# Mutations in a minibinder against a bacterial HD domain-containing protein

A tryptophan on one of the target's helices was the most distinctive residue of the site, offering its broad indole ring to the binder. The target was a bacterial HD domain-containing protein, and the site also took in a helical face where acidic side chains surrounded a leucine and a tyrosine. The binder was a helical miniprotein of 67 residues. All structures and outcomes here were computed, and none was confirmed by experiment.

Target sequence: MCQEILREIRSGGFSFQKLSCKYDELKQMRDIPQNPAYHGEGDVYRHTEMVCESLLALPEWGELAQEEQELLFMAAAFHDIGKIYCTKQEDGNWVSPNHTKIGEKKFRWLAYSKAEKFGLTFSQREIAAKLIRYHGLPVWFWTKDRIECDLLKAAESIPLRLLYLLSKADVRGRIAKEACQLEEQVALFADYAKELGIWEQPYMFANCYTKYEYFHREALWYQAALCDRTEFDVLLLSGLPLAGKDSWIAQHGGGLPAVSLDDIREQMGISPAKNSGRVAQAATEQARIYLRRKQPFIWNATNIIQETRQRLIGLFAGYGARVHVLYLEVPYQELFARNQIRARYIPEPALEDMIRKLEMPAPWEAYEVSWNVL

Starting binder sequence: SRRESARRLIRVARRNPDEWERKARRFANRSDSPRRRGEDQPPLDLVLEAIAEGGMEGLADLERALR

Predicted complex (target, then binder):
């Protein structure tokens, strides 16, 4: 994947123009303006070029493992891709609200839908996507009320050392009066990540119950050791349509009852295009029967939106459930191949829209999060 | 080092005094955190405690102690 590009750079020097010929999505960053207080170098394309140059020039670059170089280089090249979709003027200044979230989703979609072109494993794609999502954190983490919480969350998904290096390159890859102050803030992030013991690995909470409660309670200290108060297990499935959720239940569900939104929709005779709120309400009512009984069950729906997952997990945990999220994924081409032979065909624009909306389950969201990726 | 981290924090705090005074008030009202004392105290806690006790001017004493 990126190894060939990195070998060419070593022999012939770096050219962002050559990179953008291979990844033509990068050309869309041309002429996207930036706030001149932080970016005197011009458009987003020029900034990204300078970030890649700065990354390759870091003293630490040569010390990185080859896979780490590939991940950082890819993340640097795409870190601001979200600015294409959100850059606008407010009060005479250019701003790009939520560009990191938009960029994460866009990068994931590109790497998933164009797997041969990007050549990333699931793990590599998700680390790079999360590097993009968090790339502003090392500069601005100090502005948050729960500074530890935001760093601990990021460490659940990515090595903070890699995030530090990306952000260091990002700050250096600009022309700004205050660049030295921004570099000082990034250095502070590194110091704090090391102080917390999360530079290379996630924090070792006392137990999974304490970890879940820490990320969902404002006042809890990360070093607390709570007794696990969960009473029963609930499995929440997550995955695009056709990812194999029903097959997984049949093979591994152990006879547990399932709340299946597709089955409820069919029983109610409701069109998929209408009344999805009624289906969700009926599903929640069924789940409450199991929850009141403290009966283990499986929640079978796509659950590709983080806010929806958090509401369900919070509801289930409120009844004493230990919620396990299982994410299922198959290759992009396999989704569309399965769709062609399915009795209930999904229009391809609708399937594409769901892929674009996918928000990957994160380890902090539940007591356990695991992946079944083919 | 912790000394360098504390000096960085002082510089960042001085550039953003209203935000850091807010942080120090929140820190002073926390009752659920275990705290180390003296030289083992994390740099963030040292700076927040200094601001809580003496406002932004309280950082001068801390800065002298870090020499």
């Amino acid at each position: 994947m990126c190894q060939e590009i990195l070998r060419e750079i070593r022999s012939g020097g770096f050219s962002f123009q050559k990179l953008s010929c291979k990844y033509d999505e990068l050309k869309q960053m041309r002429d996207i303006p930036q706030n001149p207080a932080y970016h005197g170098e011009g458009d987003v394309y020029r900034h990204t070029e300078m970030v890649c140059e700065s990354l390759l020039a870091l003293p630490e670059w040569g010390e990185l493992a080859q896979e780490e170089q590939e991940l950082l280089f890819m993340a640097a090249a795409f870190h601001d891709i979200g600015k294409i979709y959100c850059t606008k003027q407010e009060d005479g200044n250019w701003v790009s609200p939520n560009h990191t979230k938009i960029g994460e989703k866009k990068f994931r979609w590109l790497a998933y839908s164009k797997a041969e072109k990007f050549g990333l494993t699931f793990s590599q794609r998700e680390i790079a996507a999360k590097l993009i999502r968090y790339h502003g954190l090392p500069v601005w983490f100090w502005t948050k009320d729960r500074i530890e919480c935001d760093l601990l969350k990021a460490a659940e998904s990515i090595p903070l050392r890699l995030l530090y290096l990306l952000s260091k390159a990002d700050v250096r890859g600009r022309i700004a009066k205050e660049a030295c102050q921004l570099e000082e803030q990034v250095a502070l992030f590194a110091d704090y990540a090391k102080e917390l013991g999360i530079w290379e690995q996630p924090y070792m909470f006392a137990n999974c119950y304490t970890k879940y409660e820490y990320f969902h309670r404002e006042a809890l200290w990360y070093q607390a050791a709570l007794c696990d108060r969960t009473e029963f297990d609930v499995l929440l499935l997550s995955g695009l349509p056709l990812a194999g959720k029903d097959s997984w239940i049949a093979q591994h569900g152990g006879g547990l009852p399932a709340v299946s939104l597709d089955d409820i929709r069919e029983q109610m005779g409701i069109s998929p295009a209408k009344n999805s709120g009624r289906v969700a309400q009926a599903a929640t009512e069924q789940a409450r029967i199991y929850l009141r009984r403290k009966q283990p069950f499986i929640w079978n729906a796509t659950n590709i939106i983080q806010e929806t997952r958090q509401r369900l997990i919070g509801l289930f945990a409120g009844y004493g459930a230990r919620v396990h999220v299982l994410y299922l994924e198959v290759p992009y081409q396999e989704l569309f191949a399965r769709n062609q032979i399915r009795a209930r065909y999904i229009p391809e624009p609708a399937l594409e829209d769901m892929i674009r909306k996918l928000e990957m389950p994160a380890p902090w969201e539940a007591y356990e999060v695991s992946w079944n990726v083919l | 080092s912790r000394r360098e981290s504390a000096r960085r924090l002082i510089r960042v705090a001085r550039r953003n005094p209203d935000e850091w005074e807010r942080k120090a008030r929140r820190f002073a009202n926390r009752s659920d955190s275990p705290r180390r004392r003296g030289e083992d105290q994390p740099p963030l806690d040292l700076v927040l405690e200094a601001i809580a006790e003496g406002g932004m001017e309280g950082l001068a004493d801390l800065e002298r102690a870090l020499r």

Each variant was made from the best design up to that point, called the parent sequence, and compared with it. All mutations were in the binder.

Variant 1. R2Y+E19K+L44H changed a residue in each of three helices. Binder Arg2 had formed a salt bridge with target Glu195, Glu19 had rested on target Trp142 near the like charge of target Asp145, and Leu44 had touched target Tyr192. The variant was expected to be a weaker binder and was dropped. It could not be placed reliably on the target. Losing the salt bridge or the leucine's nonpolar contact may have outweighed any relief of charge repulsion.

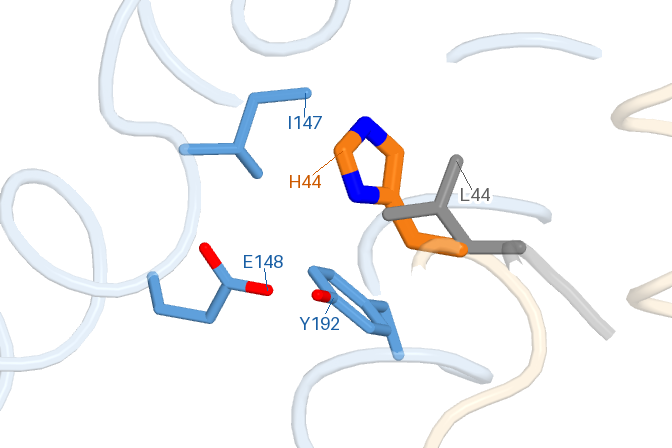
L44H is shown near target Ile147, Glu148 and Tyr192, with the old side chain in gray, the new one in orange and the target's residues in blue. The close-ups each come from a single predicted structure, whose polar contacts are dashed; the description keeps to bonds found in a majority of the models.

Variant 2. V12A+R26S+R30F replaced binder residues that had lain against target Trp142, Asp145 and Trp221, respectively. A weaker binder was expected, so the parent sequence stayed. The new binding arrangement was uncertain. Alanine may have left a gap beside the Trp142 ring, and serine removed a positive charge near an aspartate, but no single mutation could be blamed.

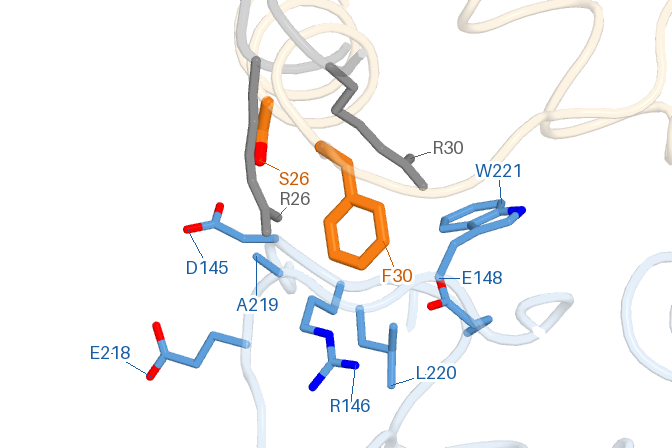
R30F and R26S are shown with nearby target residues, including Asp145, Glu148 and Trp221.

Variant 3. E4R reversed a charge in the binder's first helix, where Glu4 had made no consistent contact with the target. Expected binding was about the same, and the mutation was not kept. Arg4 found no regular partner either, which probably explained the result. Binder Pro42 lost its contact with target Glu195 at no apparent cost.

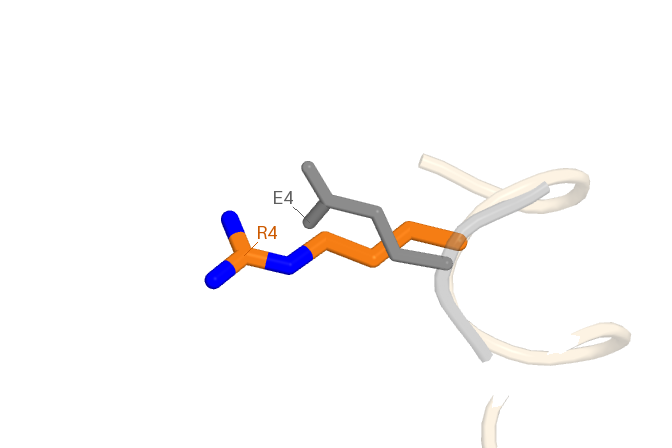
E4R is shown with no target residue close enough to be drawn.

Variant 4. R8K+R15K exchanged two arginines of the first helix for lysines. Binder Arg8 had stretched across target Glu184, Ala187 and Leu188 and formed a salt bridge with Asp191, while binder Arg15 had touched target Gln181 and paired with Glu184. This variant was expected to be a weaker binder and was set aside. No dependable complex emerged. Since both charges were conserved, arginine's reach and flat, hydrogen-bonding guanidinium group probably mattered at one or both positions.

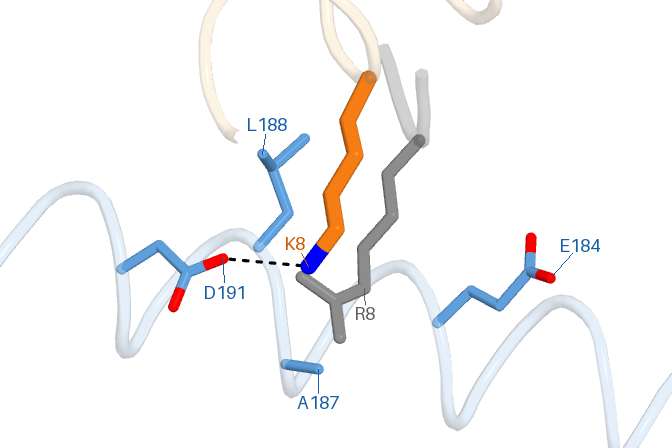
R8K is shown beside target Glu184, Ala187, Leu188 and Asp191.

Variant 5. R8D+E19D+P42A altered the binder arginine paired with target Asp191, the glutamate against target Trp142 and the loop proline against target Glu195. The parent sequence was retained, as the variant was expected to be the weaker binder. Its position on the target was unresolved. A plausible cause was that Asp8 brought a negative charge to target Glu184 and Asp191, although the other mutations may have contributed.

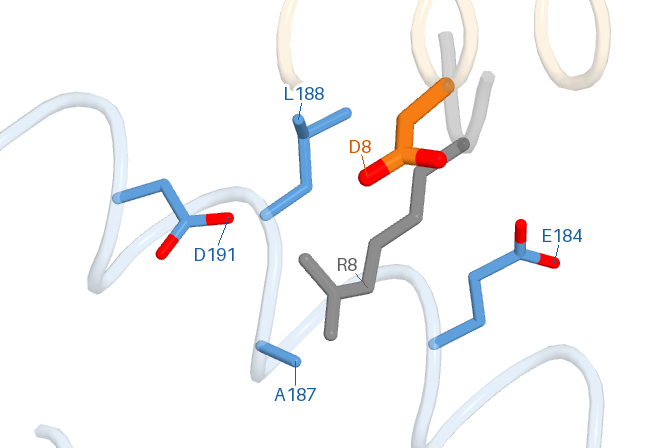
R8D is shown beside target Glu184, Ala187, Leu188 and Asp191.

Variant 6. D32E+P34E lay in a binder loop, where Asp32 had only grazed target Ala219, Leu220 and Trp221, and Pro34 had leaned on that tryptophan. Little change in binding was expected, and neither mutation was adopted. Glu32 made no lasting contact, Glu34 still met target Trp221, and binder Ser33 lost touch with it. This part of the interface seemed to tolerate quite different side chains.

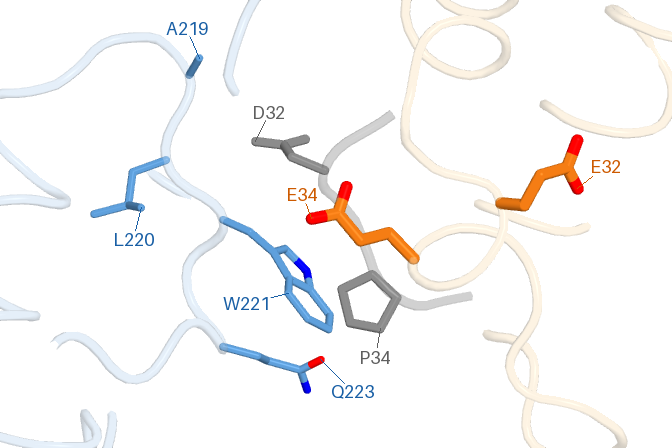
P34E and D32E are shown near target Ala219, Leu220, Trp221 and Gln223.

Variant 7. Q41S shortened a binder loop residue that had no regular partner on the target. The variant was expected to bind about as well as the parent sequence, which stayed in place. Ser41 was similarly unengaged, as suited a position outside the interface. Binder Lys23 stopped packing against target Trp142, apparently with little consequence.

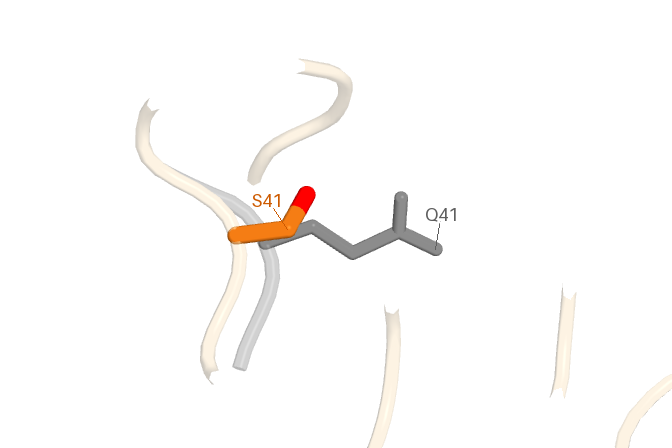
Q41S is shown with no target residue within drawing distance.

Variant 8. V12H+P34K changed binder Val12, which had sat against target Trp142, and binder Pro34, which had sat against target Trp221. The result was expected to be a weaker binder and was discarded. There was no trustworthy pose to inspect. Position 34 had already accepted glutamate, and both variants that replaced Val12 had fared worse, so a need for a compact, branched, nonpolar residue at position 12 seemed plausible. Neither variant isolated that effect.

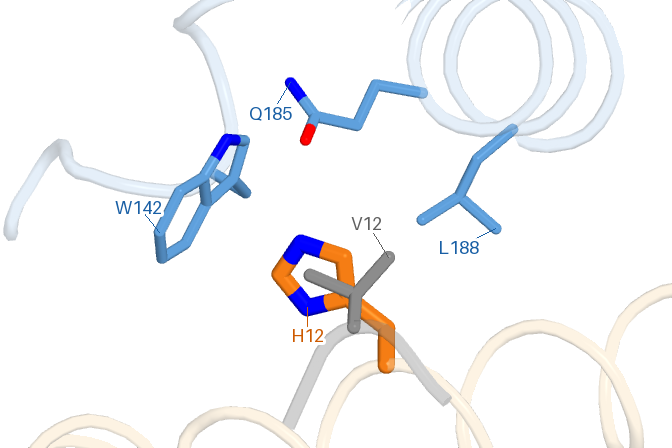
V12H is shown among target Trp142, Gln185 and Leu188.

Variant 9. N16Y changed the loop residue just after the binder's first helix, where Asn16 had touched target Trp142. This variant was expected to be a stronger binder and became the parent sequence. Tyr16 reached both Trp140 and Trp142 of the target and formed a hydrogen bond with Gln185. Elsewhere, binder Val12 gained contact with target Gln185, and binder Pro42 left target Glu195. The aromatic ring probably covered the two tryptophans more fully than a small polar amide could.

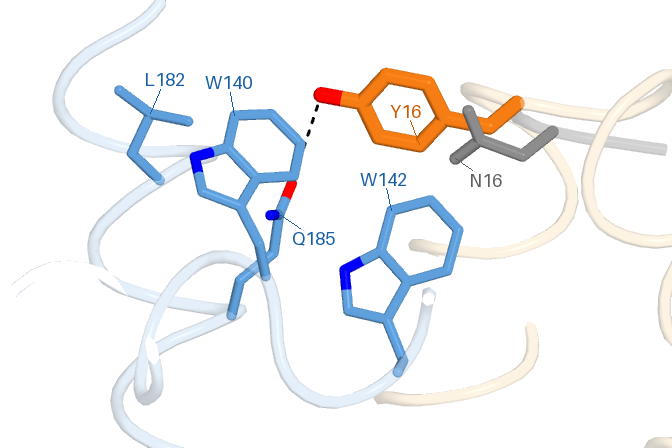
N16Y is shown with target Trp140, Trp142, Leu182 and Gln185.

Variant 10. S5I+R15W+G38R combined two mutations in the first helix with one in a loop. Binder Ser5 had touched and hydrogen-bonded to target Asp191. Arg15 had lain against target Gln181, bonded to its backbone and formed a salt bridge with target Glu184, whereas Gly38 had no consistent contact. A stronger binder was expected, and all three mutations were carried forward. Ile5 fitted against target Asp191, Tyr192 and Glu195, Trp15 covered target Gln181 and Glu184, and Arg38 remained unengaged. Binder Arg8 gained a salt bridge with target Glu184, and binder Tyr16 settled against target Gln185. Broader packing at position 5, position 15 or both probably more than repaid the lost polar bonds.

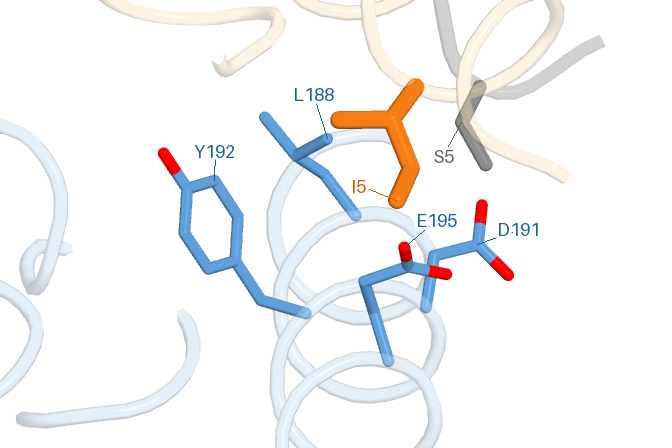
S5I is shown facing target Leu188, Asp191, Tyr192 and Glu195.

Variant 11. E39T removed a negative charge from a binder loop, at a position with no persistent target contact. The variant was expected to be neither a stronger nor a weaker binder and was not retained. Thr39 also lacked a partner, suggesting that this charge lay too far from the target's acidic face to matter.

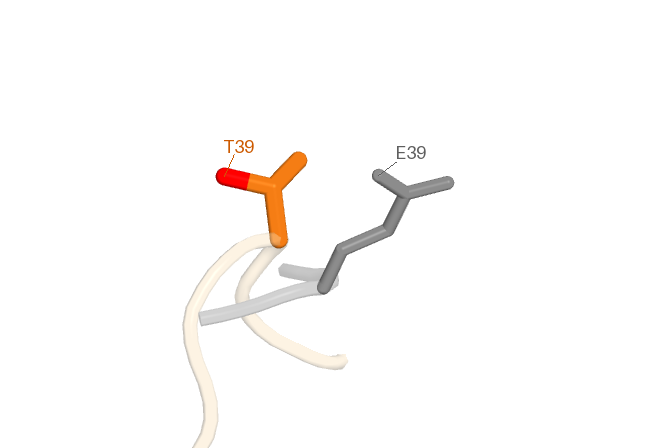
E39T is shown with the old binder laid onto the new pose and no target residue near enough to draw.

Variant 12. E4R+W20F changed binder Glu4, which now just brushed target Asp191, and binder Trp20 in the second helix, which had rested on target Trp142. The pair was expected to give a stronger binder, and the variant took over as the parent sequence. Arg4 lay against target Asp191 and formed a salt bridge with it, while Phe20 kept the contact with target Trp142. E4R alone had made no clear difference in variant 3, so the intervening mutations may have brought the aspartate within reach. The smaller ring at position 20 may also have fitted better, and the two effects could not be separated.

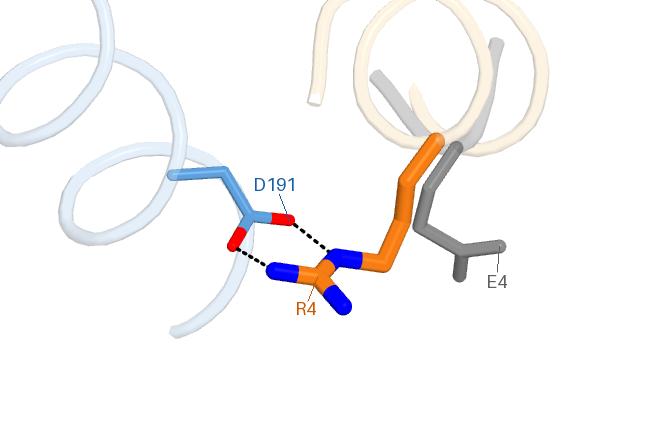
E4R is shown next to target Asp191.

Variant 13. S31R+E39T+D40S added a positive charge and removed two negative ones, at binder loop positions that had not engaged the target. Expected binding was essentially unchanged, and the parent sequence stood. None of the new side chains made a stable contact. Making the binder more positive overall seemed to offer little without a specific partner for the charge.

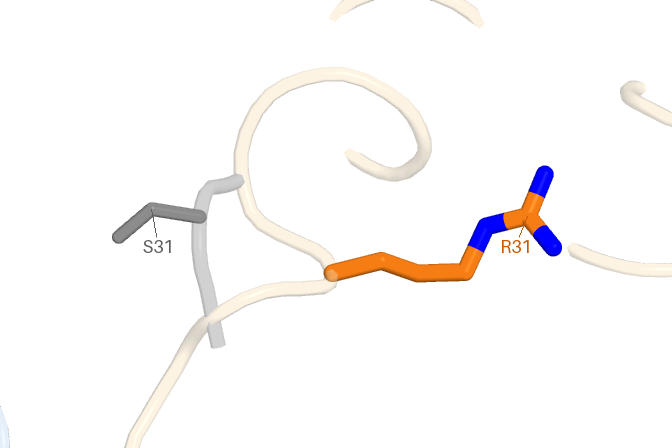
S31R is shown with the old binder superimposed on the new pose and no target residue close enough to appear.

Variant 14. F20L put an aliphatic side chain in place of the binder ring that had lain against target Trp142. The leucine variant was expected to be a weaker binder, so Phe20 was kept. Leu20 no longer held a consistent contact with the target. Binder Leu9, Glu19 and Pro43 gained contacts with target Trp142, Thr143 and Tyr192, respectively, but these evidently did not compensate. Both tryptophan and phenylalanine had reached the target's indole, suggesting that position 20 needed the length and flat face of an aromatic side chain.

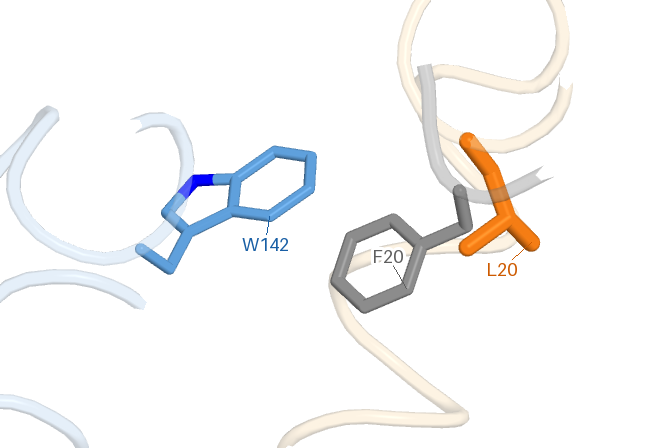
F20L is shown beside target Trp142.

Variant 15. Y16F removed the hydroxyl from binder Tyr16, which had packed against target Trp140, Trp142 and Gln185 and hydrogen-bonded to the glutamine. A comparable binder was expected, and tyrosine remained in the parent sequence. Phe16 preserved the packing without the hydrogen bond. The gain in variant 9 therefore probably came mainly from the ring.

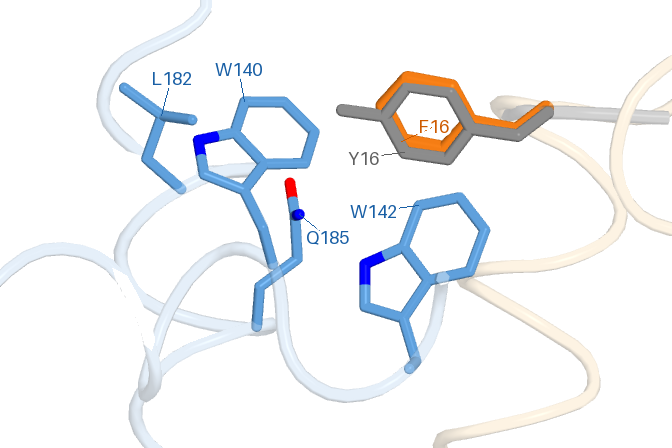
Y16F is shown with target Trp140, Trp142, Leu182 and Gln185.

Variant 16. R36I+D40S+Q41S replaced three binder loop residues, none of which had a regular target partner. The variant was expected to bind much like the parent sequence and was not adopted. The replacements made no lasting contacts either, again suggesting that this stretch contributed little to the interface.

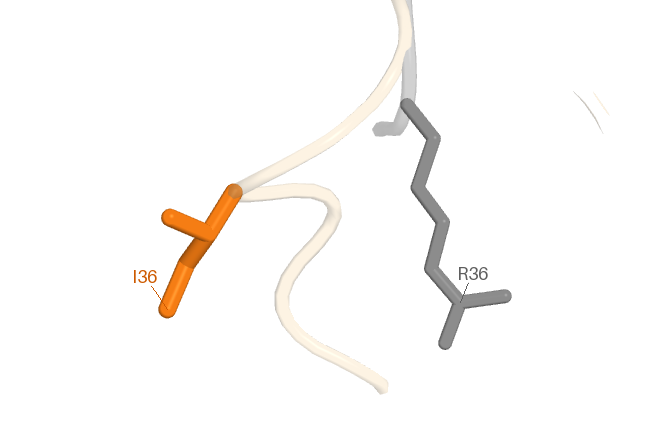
R36I is shown with the old binder overlaid on the new pose and no target residue in drawing range.

The best design overall was variant 12, which carried E4R+S5I+R15W+N16Y+W20F+G38R. It was expected to be a far stronger binder than the starting design, and its interface was predicted with confidence.

Final binder sequence: SRRRIARRLIRVARWYPDEFERKARRFANRSDSPRRRREDQPPLDLVLEAIAEGGMEGLADLERALR

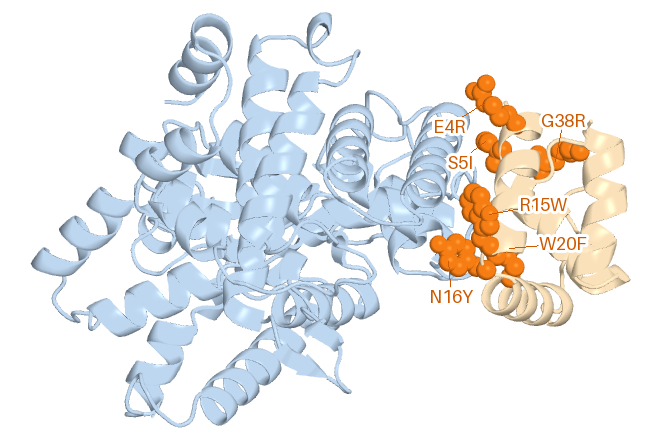
The whole final complex is shown with the target in pale blue, the binder in pale orange and the side chains that differ from the start as orange spheres.

Around target Trp140 and Trp142, the predictions favored aromatic side chains: tyrosine or phenylalanine at binder position 16 and a ring such as phenylalanine at position 20, with Val12 alongside. On the target's acidic helix, they favored binder arginines at positions 2, 4, 8 and 11, placed to pair with target Glu195, Asp191 and Glu184, and interspersed with nonpolar packing from binder Ile5, Leu9 and Trp15. Support for that pattern came from combined mutations and the final contacts. Binder Lys23 bonded to the backbone of target Trp142 and Lys144, binder Arg26 paired with target Asp145, and binder Leu44 rested on target Ile147.

The predictions argued against leucine at binder position 20. Less certainly, because the mutations came in groups, they also disfavored lysine or aspartate at position 8 and alanine or histidine at position 12. Changes confined to loop residues without a target partner brought no expected gain.